Side-chain replacements in a nanobody against a type 11 methyltransferase

The target is a type 11 methyltransferase from Actinomycetes, or possibly one domain of it: MTGGQAVTTVHGRCCPTAVYEAGLRSVAGRLWIRHTDGRRESLPVDRWRGGVKPGDAFLLRRCNGPTLDVGCGPGRLAAALTVRGIPALGIDVAPFAVELTRRAGAVALRRDVFGRLPGEGRWAALVLADGNIGIGGDPARLLSRTTELLAPTGRALVELEPPGRPTGAHLIRLEGPDGRVSRAFPWAFVGVEEIAHLAAGAGLRIMEIWRSKGRCFAALGS

The starting binder is this nanobody: QVQLQESGGGLVQAGGSLRLSCAASGTTISDNYVGWYRQAPGKEREFVAAISPGGITFYADSVKGRFTISRDNAKNTVYLQMNSLKPEDTAVYYCAVSKGFEEEPDGNAYWGQGTQVTVSS

Backbone model:
Amino acid sequence: MTGGQAVTTVHGRCCPTAVYEAGLRSVAGRLWIRHTDGRRESLPVDRWRGGVKPGDAFLLRRCNGPTLDVGCGPGRLAAALTVRGIPALGIDVAPFAVELTRRAGAVALRRDVFGRLPGEGRWAALVLADGNIGIGGDPARLLSRTTELLAPTGRALVELEPPGRPTGAHLIRLEGPDGRVSRAFPWAFVGVEEIAHLAAGAGLRIMEIWRSKGRCFAALGS
Amino acid sequence: QVQLQESGGGLVQAGGSLRLSCAASGTTISDNYVGWYRQAPGKEREFVAAISPGGITFYADSVKGRFTISRDNAKNTVYLQMNSLKPEDTAVYYCAVSKGFEEEPDGNAYWGQGTQVTVSS
Repeated sequence: MTGGQAVTTVHGRCCPTAVYEAGLRSVAGRLWIRHTDGRRESLPVDRWRGGVKPGDAFLLRRCNGPTLDVGCGPGRLAAALTVRGIPALGIDVAPFAVELTRRAGAVALRRDVFGRLPGEGRWAALVLADGNIGIGGDPARLLSRTTELLAPTGRALVELEPPGRPTGAHLIRLEGPDGRVSRAFPWAFVGVEEIAHLAAGAGLRIMEIWRSKGRCFAALGS
Repeated sequence: QVQLQESGGGLVQAGGSLRLSCAASGTTISDNYVGWYRQAPGKEREFVAAISPGGITFYADSVKGRFTISRDNAKNTVYLQMNSLKPEDTAVYYCAVSKGFEEEPDGNAYWGQGTQVTVSS
């Protein structure tokens, strides 16, 4: 028995974006949320990387003009809008996500939703799909930001947590396909019970709530 | 010129309480994430608690239920109430201000100079 075992010392945890990008690059596309209580929840990277998925069609039909896809990931929604002749811009903080969106034929920028963006005050639609209402762990702030981005008649189209799932703002970590776990960052999980109150606080009304293929959505407007 | 001044540290027996303050100038605390971090000798700096622009609070597991972060926007000051203190809480405590919590304290955060907390058994 002379096989040595190397003790791998990990120097700190990496940033969440690096773990996210590792999930996007991996063939299996495996990525998990690690909750503070130890629970691990699989993320649907396959949905993000593929084409239009069940439930997307009704969301896309509600995008009736220039559309901002927030947290666009690999760009499935921005690309689908582009093919339909609807001007679309994907934004993500991860450079590889932006690259994938551009490869899919859509316009994308490496941007934080809370930073400066083109077309502020002129977007007809803003999409927060795949749980992206949770960005920043402060959904009231994010919805206020959407009112700054939207044209007066514009709509925020928000995907919500299905009924029965835990909601609230938490610190979470990402776990990638190689087992690396990110530094903690804030995220919020928002369901139907919360969206009306949050929207009202941002000066938005619920214009519509719909369910499609097991997914739940709201259209918000002023 | 963002400046942060921590105060309220000191020596306390285990089980005791302290309240730390972080007074800010050159920035508005309610426009930022404001966090408390701590560093014990020979250890890496670690996250303790944070408050978001919208007032949402976050805590490290090791301090949940014992520490409370709060803010007073009129005084541009963030507080850390520390109860049920343990010797393991002994560290220099720093406040930091940043635009996003995923920008954890590295090159883009503004830092205070720190205040020592020592918890004796």

The site includes the target's loop residues G136, G137, D138, R183 and A184, its helix residue R141, and its strand residues A169, H170, L171, R173, F185 and P186. It thus offers both charged groups and nonpolar surface. At the start, the binder's CDR2 loop lies along target D138 and R141, while binder F47, F58 and F101 gather around target L171. Numbering is sequential along each chain and follows no antibody scheme. All structures and outcomes here are computed, and no experiment supports them.

1. Binder S52, in CDR2, rests against target D138 and hydrogen-bonds to it, while binder E104, in CDR3, lies against target R183. What happens when S52Y and E104I are made together? Result: the pair is heavily disfavored by the calculation, and the starting design remains the current lead. The variant cannot be placed reliably on the target, so its contacts are unknown. Tyrosine may be too bulky for the serine's place, and isoleucine removes a negative charge near an arginine, but this step cannot separate the two effects.

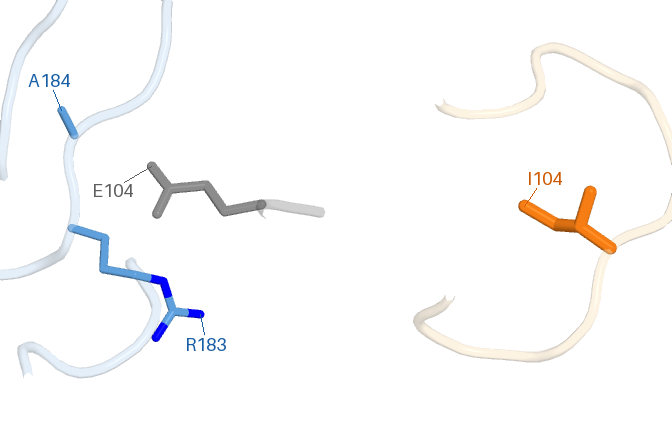
E104I is shown near target R183 and A184 with the variant laid onto the earlier design's pose, the old side chain in gray, the new one in orange and target residues in blue. Throughout, dashed lines are the polar contacts of just the one model drawn; the text follows the consensus of the predictions, so the two can differ.

2. Binder I56, in CDR2, also sits against target D138. What does I56V, which removes a single carbon, do? Result: the modelled interaction gets stronger, and this variant becomes the current lead. V56 still meets target D138. A smaller nonpolar group may fit more comfortably beside the carboxylate, though the unchanged contacts do not explain the gain.

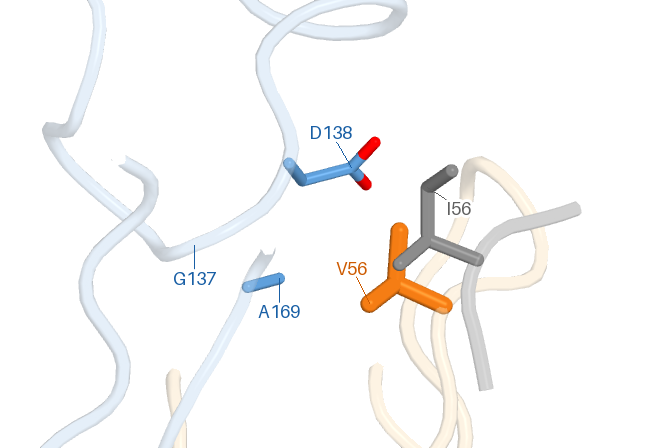
I56V is shown with target G137, D138 and A169.

3. Binder Y33, in CDR1, hydrogen-bonds to the backbone of target G136, and binder G54, in CDR2, bonds through its own backbone to target D138. How do Y33W and G54S fare together? Result: the calculation favors them, and both join the current lead. W33 gives up the hydrogen bond and leans on target P186. S54 keeps the backbone bond and adds hydrogen bonds to target D138 and the backbone of target R141. Elsewhere, binder E104 gains contact with target H11. Both an aromatic ring against proline and a well-placed hydroxyl are plausible benefits, so neither replacement gets sole credit.

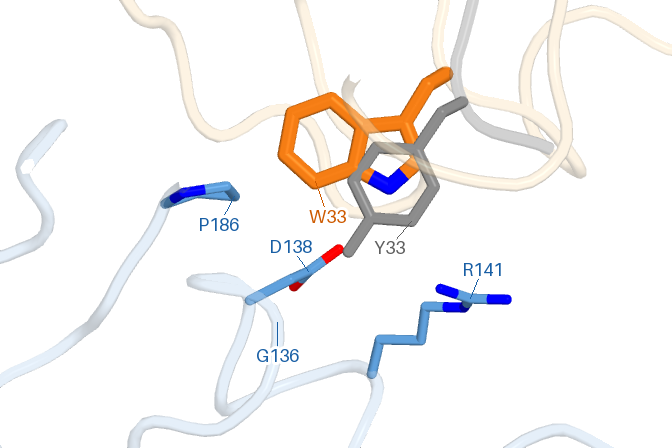
Y33W is shown with target G136, D138, R141 and P186.

4. In the current lead, E103 of CDR3 forms a salt bridge with target R173, and it both touches target A184 and hydrogen-bonds to that residue's backbone. What follows from E103D, the same charge on a shorter side chain? Result: the modelled interaction gets much weaker, and glutamate stays. D103 keeps those contacts and adds a backbone-to-backbone bond with target A184, while binder E102 gains contact with target P16 and a salt bridge with target R183. However, binder F101 loses target F185, and binder E104 loses target H11. Reaching the same partners with a shorter side chain may pull CDR3 out of its preferred position.

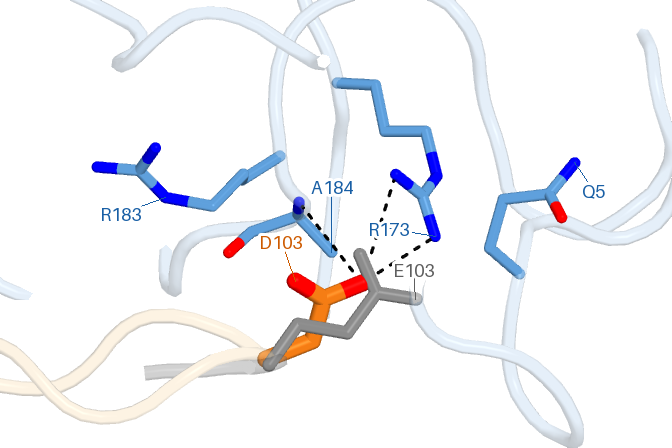
E103D is shown with target Q5, R173, R183 and A184.

5. Binder D106, in CDR3, only grazes target V10. Does removing its charge with D106S matter? Result: the modelled interaction is essentially unchanged, and the replacement is not kept. S106 has no lasting contact with the target, which suggests that the aspartate contributes little at this edge of the interface.

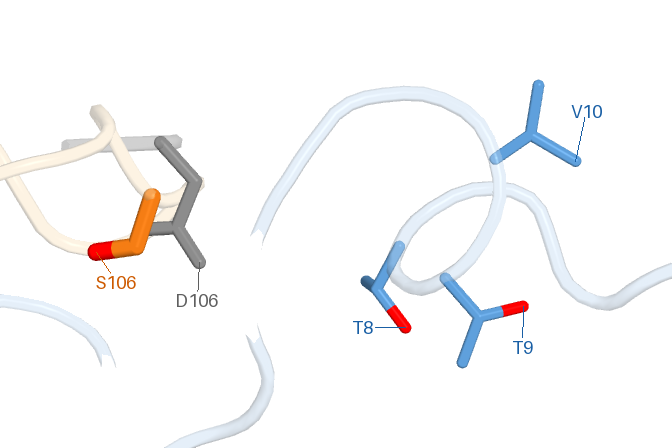
D106S is shown with target T8, T9 and V10.

6. Binder D31, in CDR1, has no consistent partner on the target. What does D31S bring? Result: the calculation rates the two designs about equally, so the current lead stands. S31 likewise finds no partner. Binder E104 loses its contact with target H11, apparently at little cost.

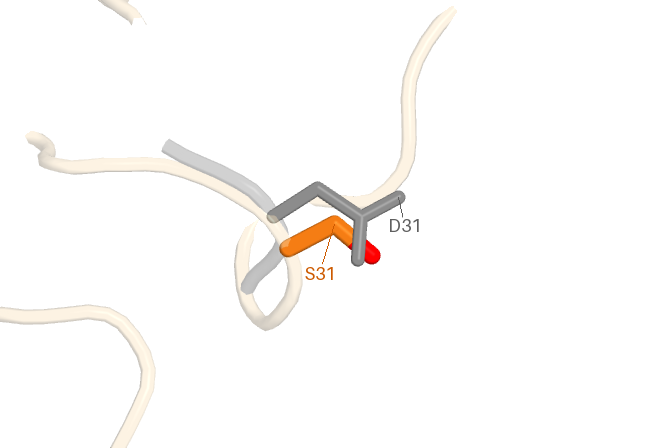
D31S is shown with no target residue close enough to be drawn.

7. Binder S52 hydrogen-bonds to target D138, and binder Y59, also in CDR2, brushes target L171. How does the design respond to S52I with Y59E? Result: this combination is strongly disfavored by the calculation and is dropped. No dependable bound arrangement emerges. As in step 1, a larger side chain displaces the serine hydroxyl beside target D138, which makes position 52 the likely cause. Each of those steps includes a second replacement, however, and here a new charge near a leucine could also hurt.

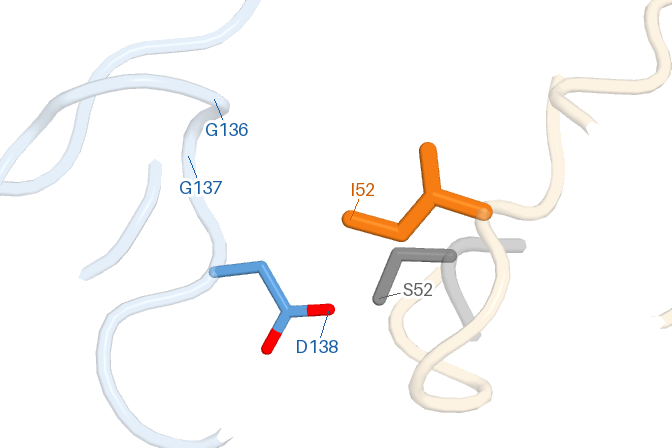
S52I is shown with target G136, G137 and D138.

8. Binder P53, in CDR2, rests against target R141. What is the effect of P53K? Result: the modelled interaction becomes far weaker, and proline is retained. K53 still touches target R141, but it brings a positive charge close to the arginine's own. Binder S52 also loses its close packing with target D138, binder S54 its bond to the R141 backbone, and binder E104 its contact with target H11. Repulsion, perhaps combined with the loss of proline's rigidity, probably unsettles the loop.

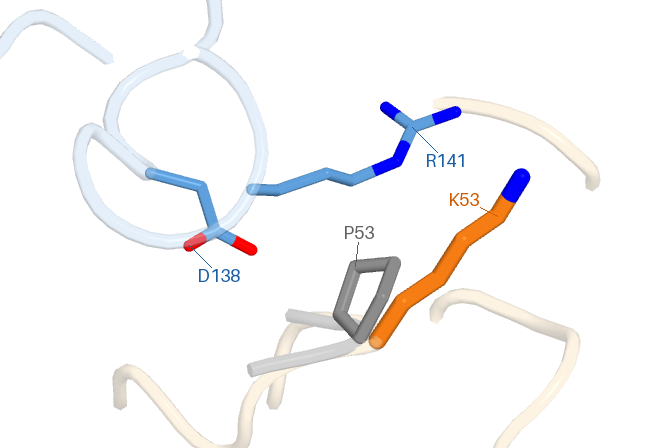
P53K is shown with target D138 and R141.

9. Binder F101, in CDR3, nestles against target L171, F185 and P186, while binder D106 skims target V10. Where do F101L and D106G take the design? Result: the calculation disfavors the pair by a wide margin, and the current lead is unchanged. L101 keeps target L171 and P186 but no longer reaches F185. G106 lightly touches target V7, and binder E104 loses target H11. Leucine probably covers this nonpolar patch less fully than a phenyl ring, although this step does not isolate it.

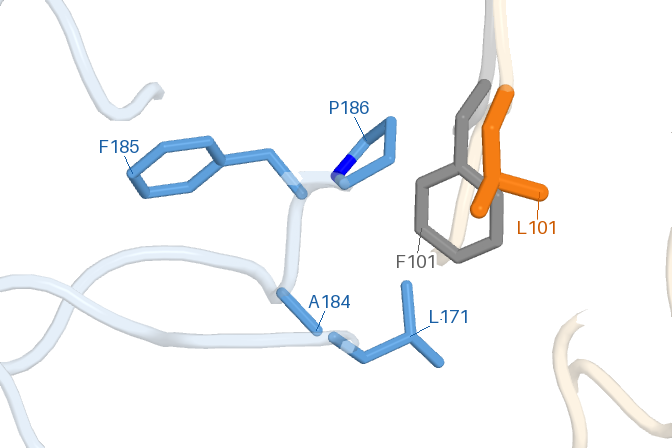
F101L is shown with target L171, A184, F185 and P186.

10. Binder G100, in CDR3, makes no regular contact with the target, and binder D106 still grazes target V10. What about G100N together with D106G? Result: the modelled interaction gets stronger, and both replacements enter the current lead. N100 just reaches target D112 and R141, while G106 has no stable partner. Such faint contacts explain little, and the gain could come from the new polar group or from altered loop flexibility. Because D106G is tolerated here, F101L looks the likelier cause of the loss in step 9.

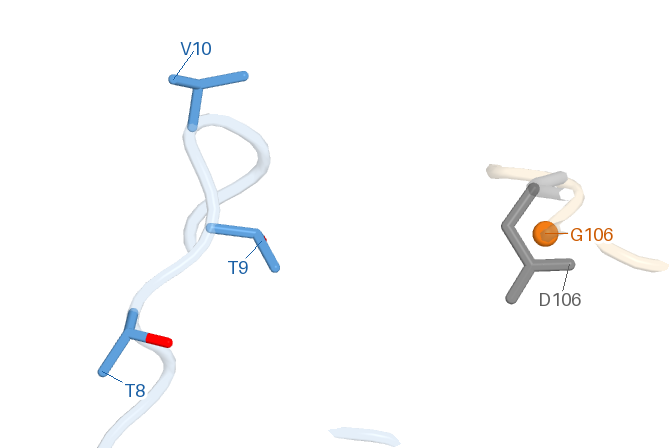
D106G is shown with target T8, T9 and V10.

11. Binder F101 still lies against target L171, F185 and P186. How does F101V fare on its own? Result: it is sharply disfavored by the calculation, so phenylalanine stays. Of those partners, V101 retains only P186, and a new salt bridge between binder E102 and target R183 does not compensate. Taken with step 9, this suggests that nonpolar character alone is insufficient and that the patch needs the reach and broad face of the ring.

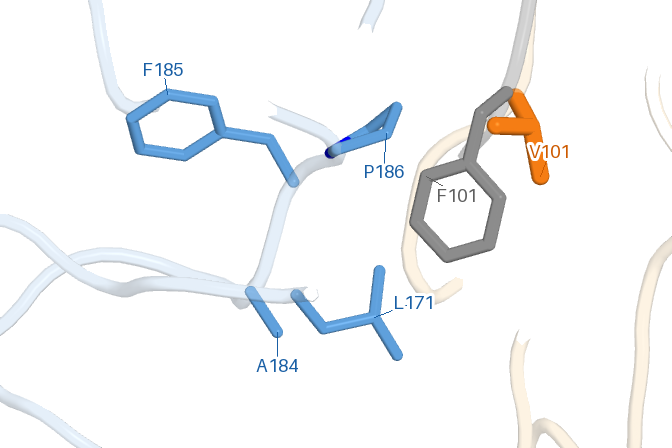
F101V is shown with target L171, A184, F185 and P186.

12. Binder P53 sits against target R141, and binder Y59 has a glancing contact with target L171. What do P53K and Y59K do together? Result: the modelled interaction gets much weaker, and neither is carried forward. K53 again places like charge beside target R141, and binder S54 again loses its bond to that residue's backbone. K59 remains in faint contact with target L171. Step 8 suggests that P53K could account for the loss, leaving the effect of Y59K unknown.

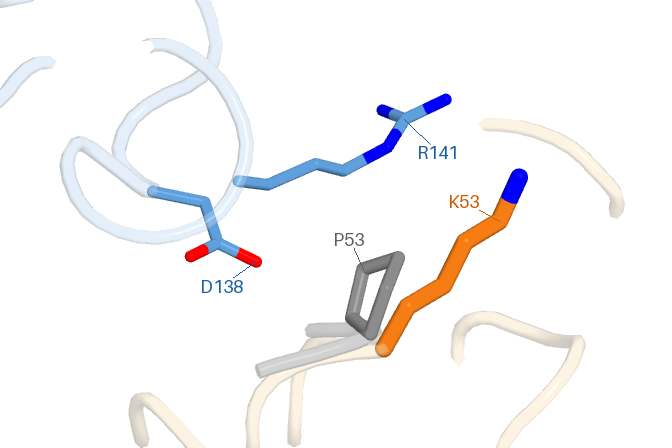
P53K is shown beside target D138 and R141.

13. Next to binder P53 and its contact with target R141, binder S54 hydrogen-bonds to target D138 and the R141 backbone. What comes of P53S with S54G, which restores the original glycine? Result: the pair is disfavored by the calculation, and the current lead holds. S53 makes only marginal contact with target D138 and R141, and G54 keeps just its backbone bond to D138. Losing the proline's packing and the serine's hydrogen bonds probably explains the decline, in unknown proportions.

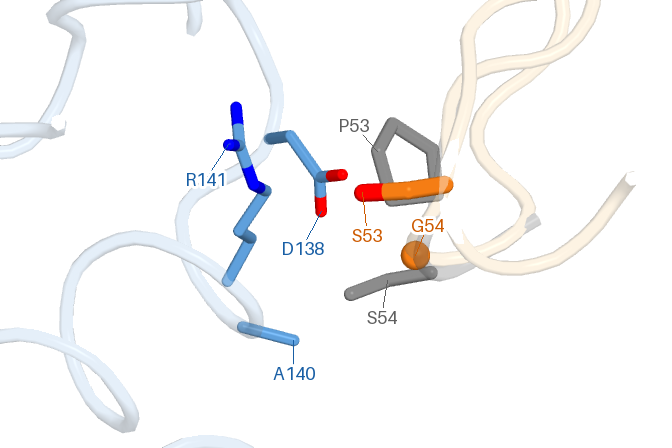
S54G and P53S are shown with target D138, A140 and R141.

14. Binder N100 lies just within reach of target D112 and R141. What does N100H change? Result: the modelled interaction stays about level, and asparagine is kept. H100 forms a hydrogen bond to target D112. That bond may simply replace bonds to water, giving little net benefit.

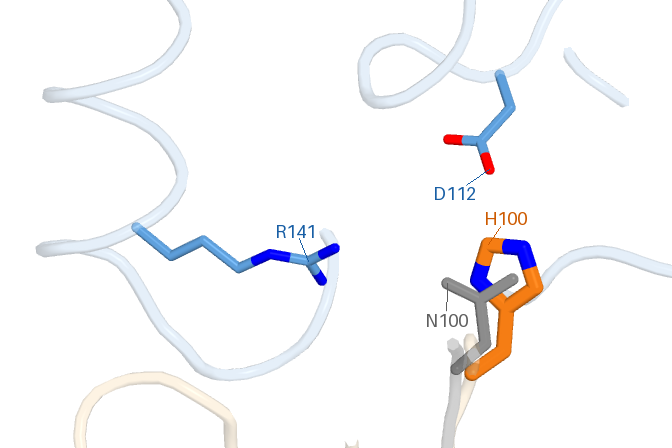
N100H is shown with target D112 and R141.

The best design overall comes from step 10 and carries Y33W, G54S, I56V, G100N and D106G. The calculation favors it greatly over the start and predicts its interface with confidence.

Its sequence is: QVQLQESGGGLVQAGGSLRLSCAASGTTISDNWVGWYRQAPGKEREFVAAISPSGVTFYADSVKGRFTISRDNAKNTVYLQMNSLKPEDTAVYYCAVSKNFEEEPGGNAYWGQGTQVTVSS

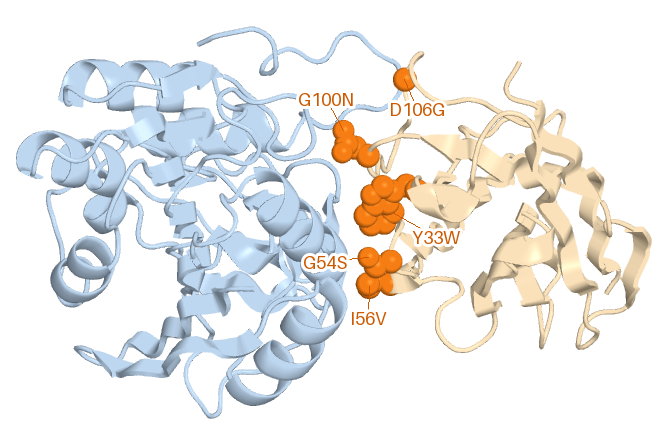
The whole final complex is shown with the target in pale blue, the binder in pale orange and the side chains that differ from the start as orange spheres.

What, then, does this target want from a binder? Around target D138 and R141, the predictions favor a compact CDR2, with small hydroxyl side chains at binder positions 52 and 54, proline at 53, and valine over isoleucine at 56. On the nonpolar surface formed by target L171, F185 and P186, they favor phenylalanine at binder position 101. Binder W33, F47 and F58 also meet this surface, though none is tested alone. At binder position 103, they favor the full length of glutamate for reaching target R173 and A184. Binder positions 31 and 106 appear tolerant, and position 100 accepts asparagine or histidine.

The predictions argue against a positive charge facing target R141, a smaller aliphatic side chain at binder 101, a shorter acid at binder 103 and, probably, bulk at binder 52. They also suggest that extra polar contacts are worth little when they come at the cost of the packing around binder F101.